# Point mutations in a minibinder against a *Mycobacteroides abscessus* DUF4352 protein

The target was the DUF4352 domain-containing protein of *Mycobacteroides abscessus*.

Target sequence: MRDGKFAFVVTQVERPGKTVGAANNQFMQEDAQGEWIVIHMTVTNIGKVSQSFWPSAQVLKVGDKSYESSSLAAMYLDSSHTDINPGNSIQVRVPFDVPEGAQPNKIILHDSSLSGGAAVTL

Starting binder sequence: SQEKEMYEELVGFLERVLKLVKDPRLHPAIVKLAIKILKILAKNNKDAAVVLGEVIELGRKMKNGEVTPAETVEELTKLLRKFIAVVKELVKNA

Folding the sequences together gives this model.
């Protein structure tokens, strides 16, 4: 799936439960209000110049409801912010705090918070 | 020890967070992260409690528009370095 200067491939929908981060280190963990859904993806810069990928620009859909990614949880996952040179790809994990039992049906992927985005059915 | 290893991992993580301070869009998340961890440490560490109070005050100033992004970069950098120093002392004593 493509949106502007990025091509996106969702590689995994992970449901780690209540907590993300380092399992054996209480200082490096973040709890969801509900539960975490972590979308794993490959992000490729298909443009001609370096572009920034922002986890916070990505939106998870659960039916009609929209959830923005958690920047705090993304820091614990080393997925906060990454510049991507033309033709390069990165692997990222984008965390979303959703109600328990939520069944996400798609993700809206953006190259910026102001773009219309590209929908990927999950 | 396992406790020492946890503090060493935290130092490394905080040093990576320090590199993110140049991006103002991450400032609210960095402040929240710092408060969360410092609250745990402050239960048994007076130096952590002092830094916690300073980070909370910076967070208040940010919400009220009392600091610019540039001033916030300077203050967060200073506070994260103090935070790292507190954790490094815990590494020595663990």
């Amino acid at each position: 799936m493509r949106d502007g200067k990025f091509a996106f491939v969702v590689t995994q929908v992970e449901r780690p439960g209540k907590t993300v981060g380092a399992a054996n280190n209480q200082f490096m963990q973040e709890d969801a209000q509900g539960e975490w859904i972590v979308i794993h993806m490959t992000v490729t810069n298909i443009g001609k110049v370096s572009q920034s990928f922002w986890p916070s620009a990505q939106v998870l859909k659960v039916g009609d409801k929209s959830y923005e990614s958690s920047s705090l949880a993304a820091m614990y996952l080393d997925s906060s912010h990454t510049d991507i040179n033309p033709g390069n790809s990165i692997q990222v994990r984008v965390p979303f705090d959703v109600p328990e039992g939520a069944q996400p049906n798609k993700i809206i992927l953006h190259d910026s918070s102001l773009s219309g985005g590209a929908a990927v059915t999950l | 020890s396992q406790e020492k290893e946890m503090y060493e991992e935290l130092v490394g993580f905080l040093e990576r967070v320090l590199k993110l301070v140049k991006d103002p869009r991450l400032h609210p998340a960095i402040v929240k992260l710092a408060i969360k961890i410092l609250k745990i440490l402050a239960k048994n560490n007076k130096d952590a409690a002092v830094v916690l109070g300073e980070v909370i005050e910076l967070g208040r100033k940010m919400k009220n528009g009392e600091v610019t992004p540039a001033e916030t970069v300077e203050e967060l950098t200073k506070l994260l370095r103090k935070f790292i120093a507190v954790v490094k002392e815990l590494v020595k004593n663990a």

All structures and effects on binding described here were predicted computationally, and none was tested by experiment.

## Leu33→Met

The first step applied Leu33→Met to the starting design, the initial template. In binder helix 2, Leu33 lay against target Leu72, Met75 and Tyr76. The mutation was predicted to be harmless but offered no gain, so it was not kept. Methionine still met the target's Leu72 and Tyr76, though not Met75, suggesting that another flexible, nonpolar residue could serve here.

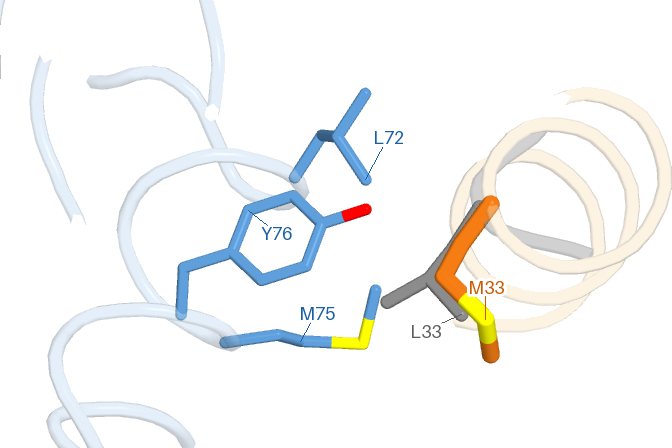
Leu33→Met, with the old side chain in gray, the new one in orange, and target Leu72, Met75 and Tyr76 in blue. Each close-up shows one of several predicted models, with close polar atoms joined by dashes; the text goes by what most predictions agree on, which may be fewer bonds.

## Ile37→Phe

Ile37→Phe put an aromatic ring at a helix 2 position that touched target Phe27. It was computed to be strongly unfavorable and was discarded. The ring reached target Phe27 and Tyr76, and binder Lys36 gained a hydrogen bond to that tyrosine. Target Met75 gained contact with binder Leu26 but lost it with Leu33. Despite the added contacts, the bulky ring probably crowded the interface.

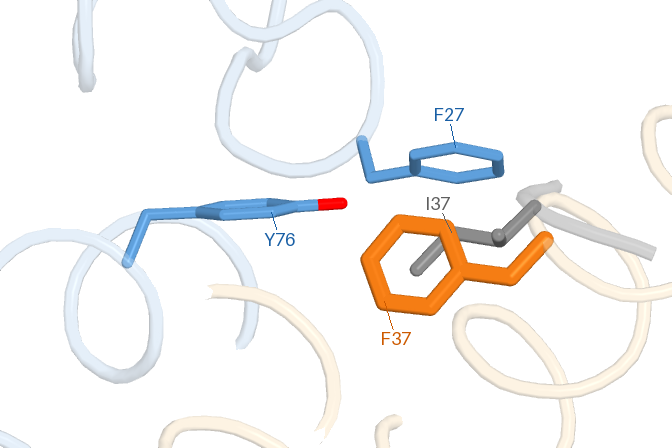
Ile37→Phe beside target Phe27 and Tyr76.

## Ile40→Val

Further along helix 2, Ile40→Val shortened another side chain resting on target Phe27. The predicted effect was neutral, and the template stayed the same. Valine still reached Phe27, which may explain the tolerance, although binder Ala29 lost touch with target Ser71.

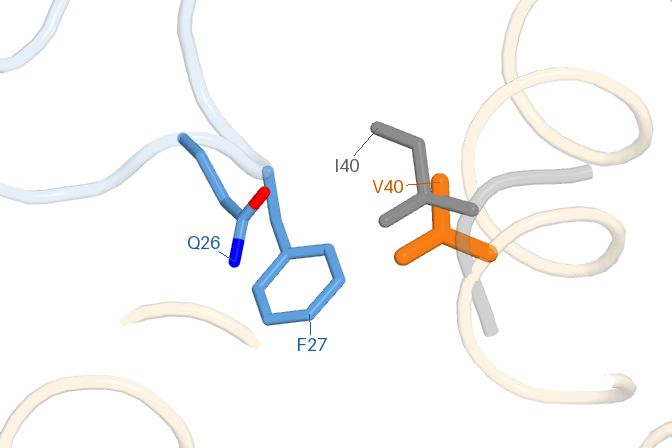
Ile40→Val with target Gln26 and Phe27.

## Asp23→Tyr

Asp23→Tyr replaced an acidic residue in the loop between binder helices 1 and 2, where it contacted target Trp54. This mutation was predicted to be helpful, and the variant became the template. Tyrosine kept the Trp54 contact and extended to target His81. An aromatic ring likely suited these ring-bearing residues better than a small carboxylate, which is costly to shield from water. Removing a negative charge near target Asp83 may also have contributed.

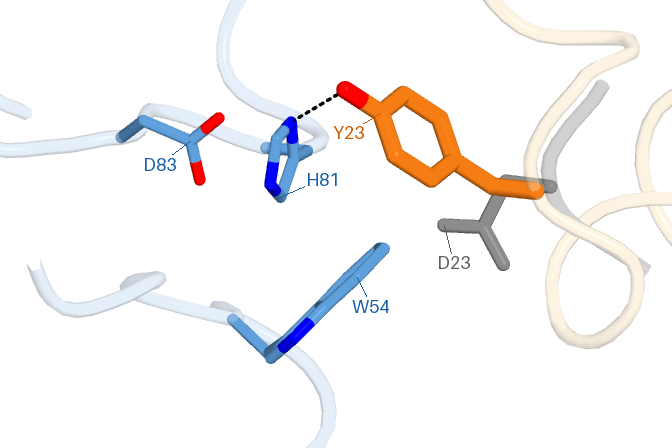
Asp23→Tyr near target Trp54, His81 and Asp83.

## Met6→Glu

Met6→Glu introduced a charge into helix 1 of the Tyr23 template. Met6 lay against target Asn25 and Phe27, and its backbone hydrogen-bonded to Asn25. The change was computed to be neutral and was not adopted. Glutamate preserved these interactions, while binder Gln2 gained a hydrogen bond to the backbone of target Asn24. A bond made through the main chain would be expected to survive many side-chain replacements.

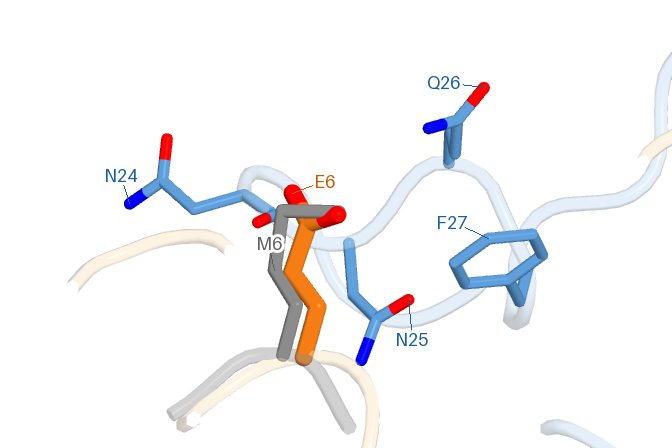
Met6→Glu alongside target Asn24, Asn25, Gln26 and Phe27.

## Glu3→Ala

Glu3→Ala removed a charge near the start of helix 1, at a position with no persistent target contact. It was predicted to be harmless, without benefit, and the template kept Glu3. Alanine, which suits helices well, likewise stayed out of the interface.

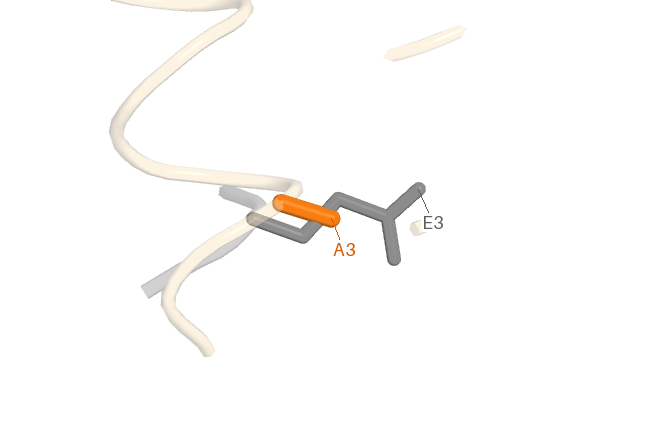
Glu3→Ala, with no target residue close enough to be drawn.

## Val67→Pro

Val67→Pro altered a binder loop residue that did not engage the target. The computed effect was neutral, leaving the template unchanged. Proline did not engage it either, and the loop apparently accommodated its restricted backbone. A contact appeared elsewhere, between binder Lys32 and target Leu72, without evident benefit.

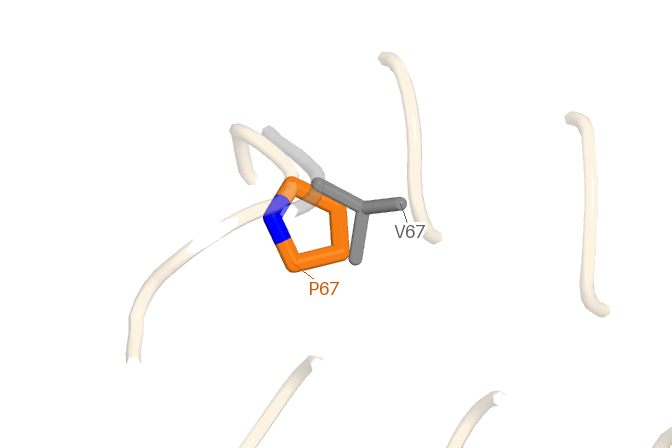
Val67→Pro, with no target residue near enough to show.

## Phe13→Trp

Phe13→Trp enlarged a helix 1 ring that sat against target Met28, Met75 and Tyr76. Predicted to be neither helpful nor harmful, it was set aside. Tryptophan retained those partners and hydrogen-bonded to the backbone of Met75. Binder Glu9 also came against target Met28, but binder Leu33 lost contact with target Tyr76, so the gains and the loss may have canceled.

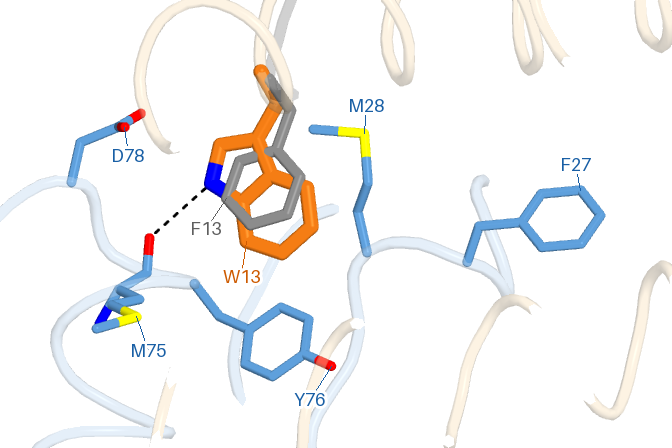
Phe13→Trp among target Phe27, Met28, Met75, Tyr76 and Asp78.

## Thr77→Asp

In helix 4, Thr77→Asp added a negative charge where the binder had no lasting contact with the target. This step was computed to be neutral and was not carried forward. Aspartate formed no lasting contact either, consistent with a position outside the binding surface.

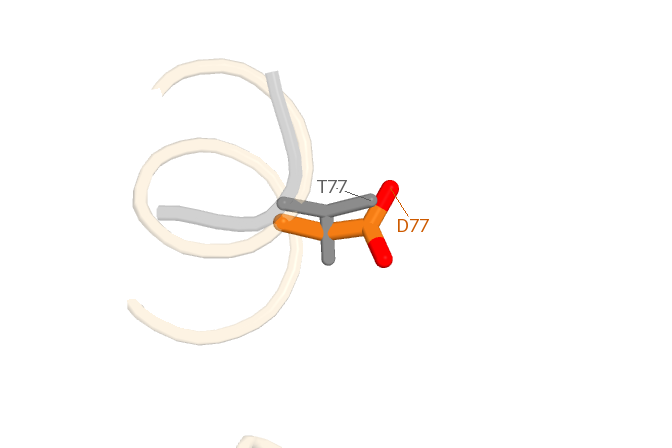
Thr77→Asp, with no target residue within drawing range.

## Leu26→Trp

Leu26→Trp placed a large ring early in helix 2, where leucine touched target Trp54 and Met75. The mutation was predicted to be harmless but no improvement, and leucine was retained. Tryptophan kept those contacts and spread to target Ser71, Ser80 and His81. Meanwhile, binder Leu20 reached target Ser80, and binder Ile30 parted from target Met75. The broader coverage, largely of polar residues, may only have compensated for that lost hydrophobic packing.

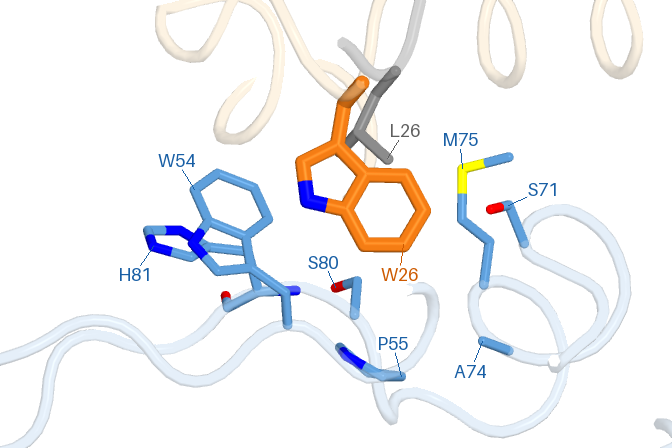
Leu26→Trp with target residues including Trp54, Ser71, Met75, Ser80 and His81.

## Glu9→Gln

Glu9→Gln removed the charge from a helix 1 residue hydrogen-bonded to target Asn25. Its computed effect was neutral, and the template was left as it was. Glutamine also bonded to Asn25, suggesting that this interaction did not require a charge.

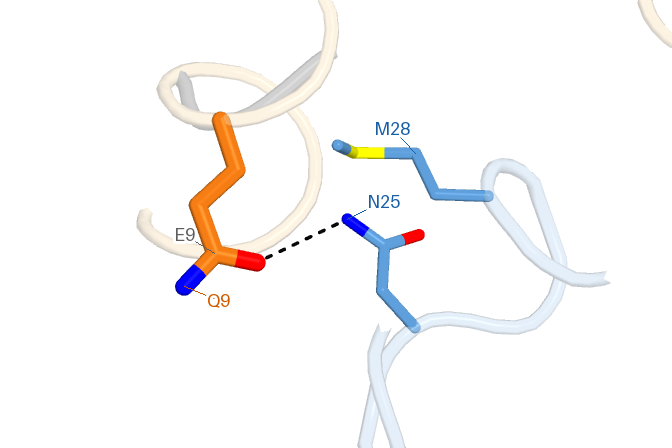
Glu9→Gln next to target Asn25 and Met28.

## Ile37→Ala

Ile37→Ala trimmed a branched helix 2 side chain, in contact with target Phe27, to a methyl group. The mutation was computed to be favorable and joined Tyr23 in the template. Alanine only grazed Phe27, but binder Ala29 now met target Leu72, and binder Ile40 met target Gln26. Together with the large penalty for phenylalanine, this suggested that space at position 37 was limited and that a small residue let helix 2 settle against the target. Alanine's strong preference for helices may have helped as well.

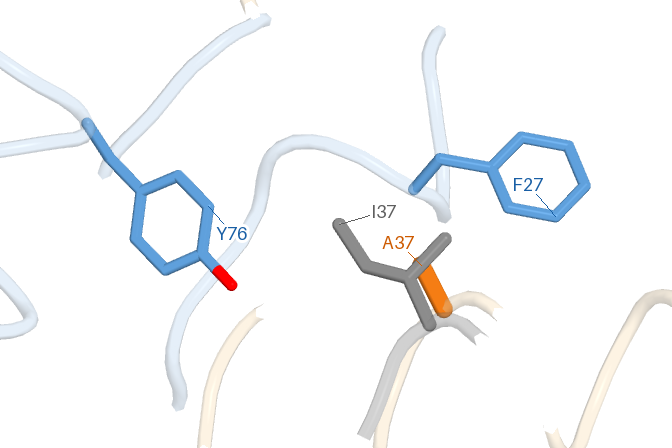
Ile37→Ala beside target Phe27 and Tyr76.

## Met6→Glu on the Tyr23/Ala37 template

Met6→Glu was tried again, now with Ala37 present. Binder Met6 still touched target Asn25 and Phe27 and made its backbone hydrogen bond to Asn25. The mutation was again predicted to be neutral and was not kept. This time glutamate held only the Asn25 interactions, implying that the contact from position 6 to Phe27 was dispensable.

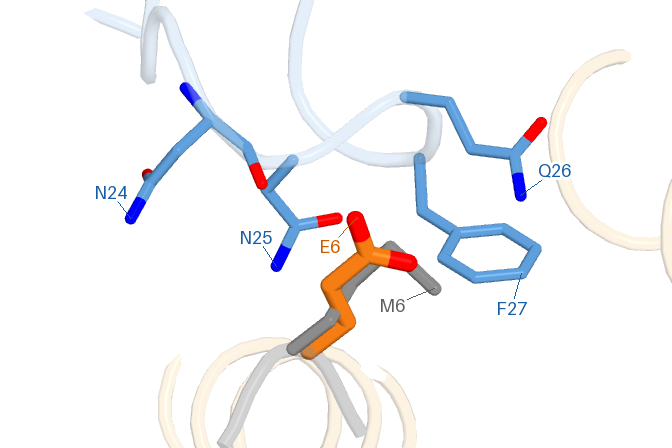
Met6→Glu with target Asn24, Asn25, Gln26 and Phe27.

## Lys88→Glu

Lys88→Glu reversed a charge in helix 4, at a site with no stable target contact. The reversal was predicted to be harmless, though it brought no advantage, and Lys88 remained. Glutamate also found no partner on the target, so the sign of this charge probably mattered little.

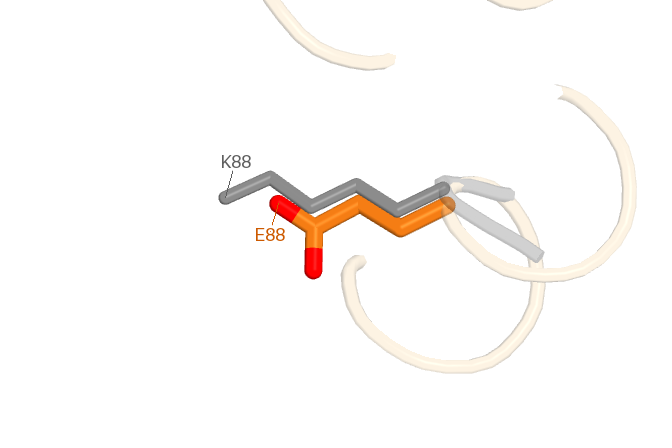
Lys88→Glu, with no target residue close enough to appear.

## Ile40→Met

Ile40→Met substituted an unbranched chain for a helix 2 residue lying against target Gln26 and Phe27. The step was computed to be neutral, and the template did not change. Methionine touched the same residues. Along with the earlier valine result, this pointed to a position tolerant of differently shaped hydrophobic side chains.

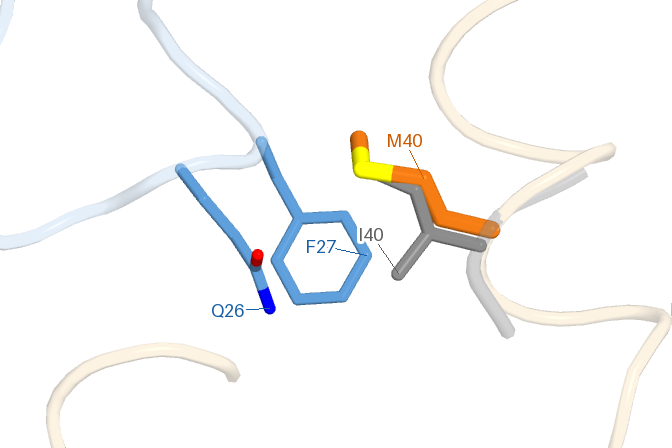
Ile40→Met near target Gln26 and Phe27.

## Glu9→Asn

Glu9→Asn both shortened and neutralized the helix 1 residue that hydrogen-bonded to target Asn25. It was predicted to make no appreciable difference and was not adopted. Asparagine lost the bond and merely brushed target Asn25 and Met28. The bond therefore seemed to contribute little, perhaps because water could satisfy the same groups.

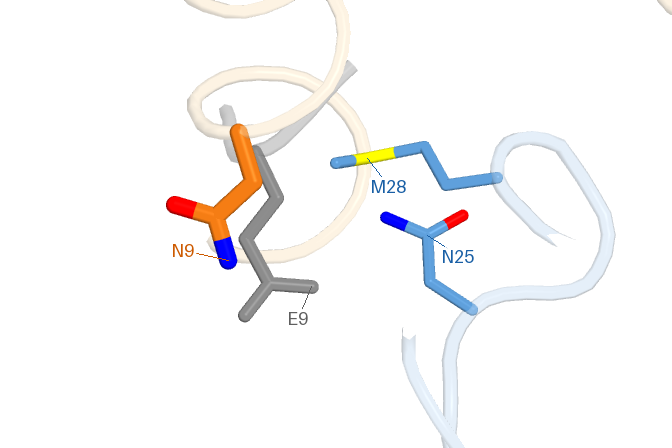
Glu9→Asn alongside target Asn25 and Met28.

## Met6→Gln

Met6→Gln placed an amide in helix 1, where methionine contacted target Asn25 and Phe27 and bonded to Asn25 through its backbone. The computed outcome was neutral, so methionine stayed. Glutamine preserved the Asn25 interactions, lost Phe27 and added a hydrogen bond to the backbone of target Asn24. As with glutamate, the identity of this side chain appeared to matter little.

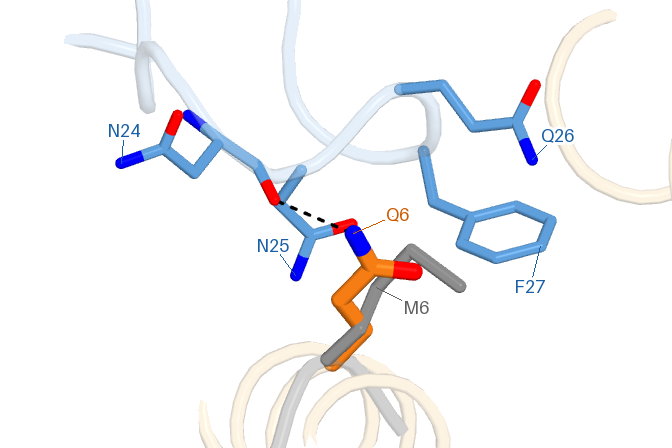
Met6→Gln beside target Asn24, Asn25, Gln26 and Phe27.

## Tyr23→Trp

Tyr23→Trp enlarged the aromatic residue in the binder loop that rested on target Trp54 and His81. The exchange was predicted to be harmless but no better, and tyrosine was kept. Tryptophan had the same partners, suggesting that either ring could cover this patch and that the tyrosine hydroxyl was not essential.

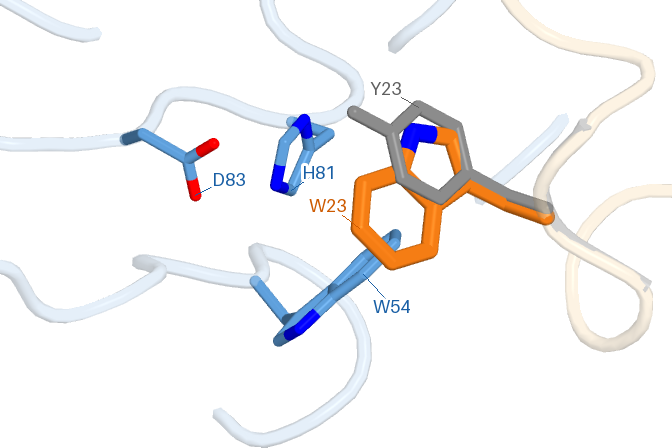
Tyr23→Trp with target Trp54, His81 and Asp83.

## Asp23→Tyr/Ile37→Ala and the preferences of the target

The best design overall carried Asp23→Tyr/Ile37→Ala. It was computed to be far more favorable than the starting design, and its interface was predicted with confidence.

Final binder sequence: SQEKEMYEELVGFLERVLKLVKYPRLHPAIVKLAIKALKILAKNNKDAAVVLGEVIELGRKMKNGEVTPAETVEELTKLLRKFIAVVKELVKNA

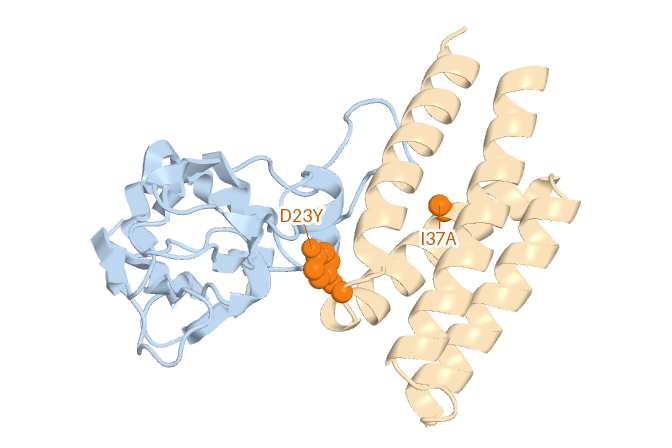
The whole final complex, with the target in pale blue, the binder in pale orange, and the side chains changed by Asp23→Tyr/Ile37→Ala as orange spheres.

The predictions favored a largely hydrophobic face on binder helices 1 and 2. Binder Met6, Tyr7, Leu10, Ile40 and Leu41 surrounded target Phe27, while binder Phe13, Leu20, Ala29, Ile30 and Leu33 covered the target helix bearing Leu72, Met75 and Tyr76. Salt bridges joined binder Arg16 to target Asp78 and binder Lys36 to target Glu30, although no mutation tested their importance.

The clearest predicted preferences were for an aromatic residue, tyrosine or tryptophan, at binder position 23 against target Trp54 and His81, and for a small residue, alanine, at binder position 37 beside target Phe27. Elsewhere in the binder, position 13 accepted phenylalanine or tryptophan, and positions 26, 33 and 40 accepted the other hydrophobic residues tried. Positions 6 and 9 tolerated polar replacements, and mutations outside the interface made no appreciable difference.

The predictions argued against aspartate at binder position 23 and, most strongly, against a bulky ring at position 37. They also gave no support to adding contacts for their own sake, since larger side chains at positions 13 and 26 made new interactions without improving predicted binding.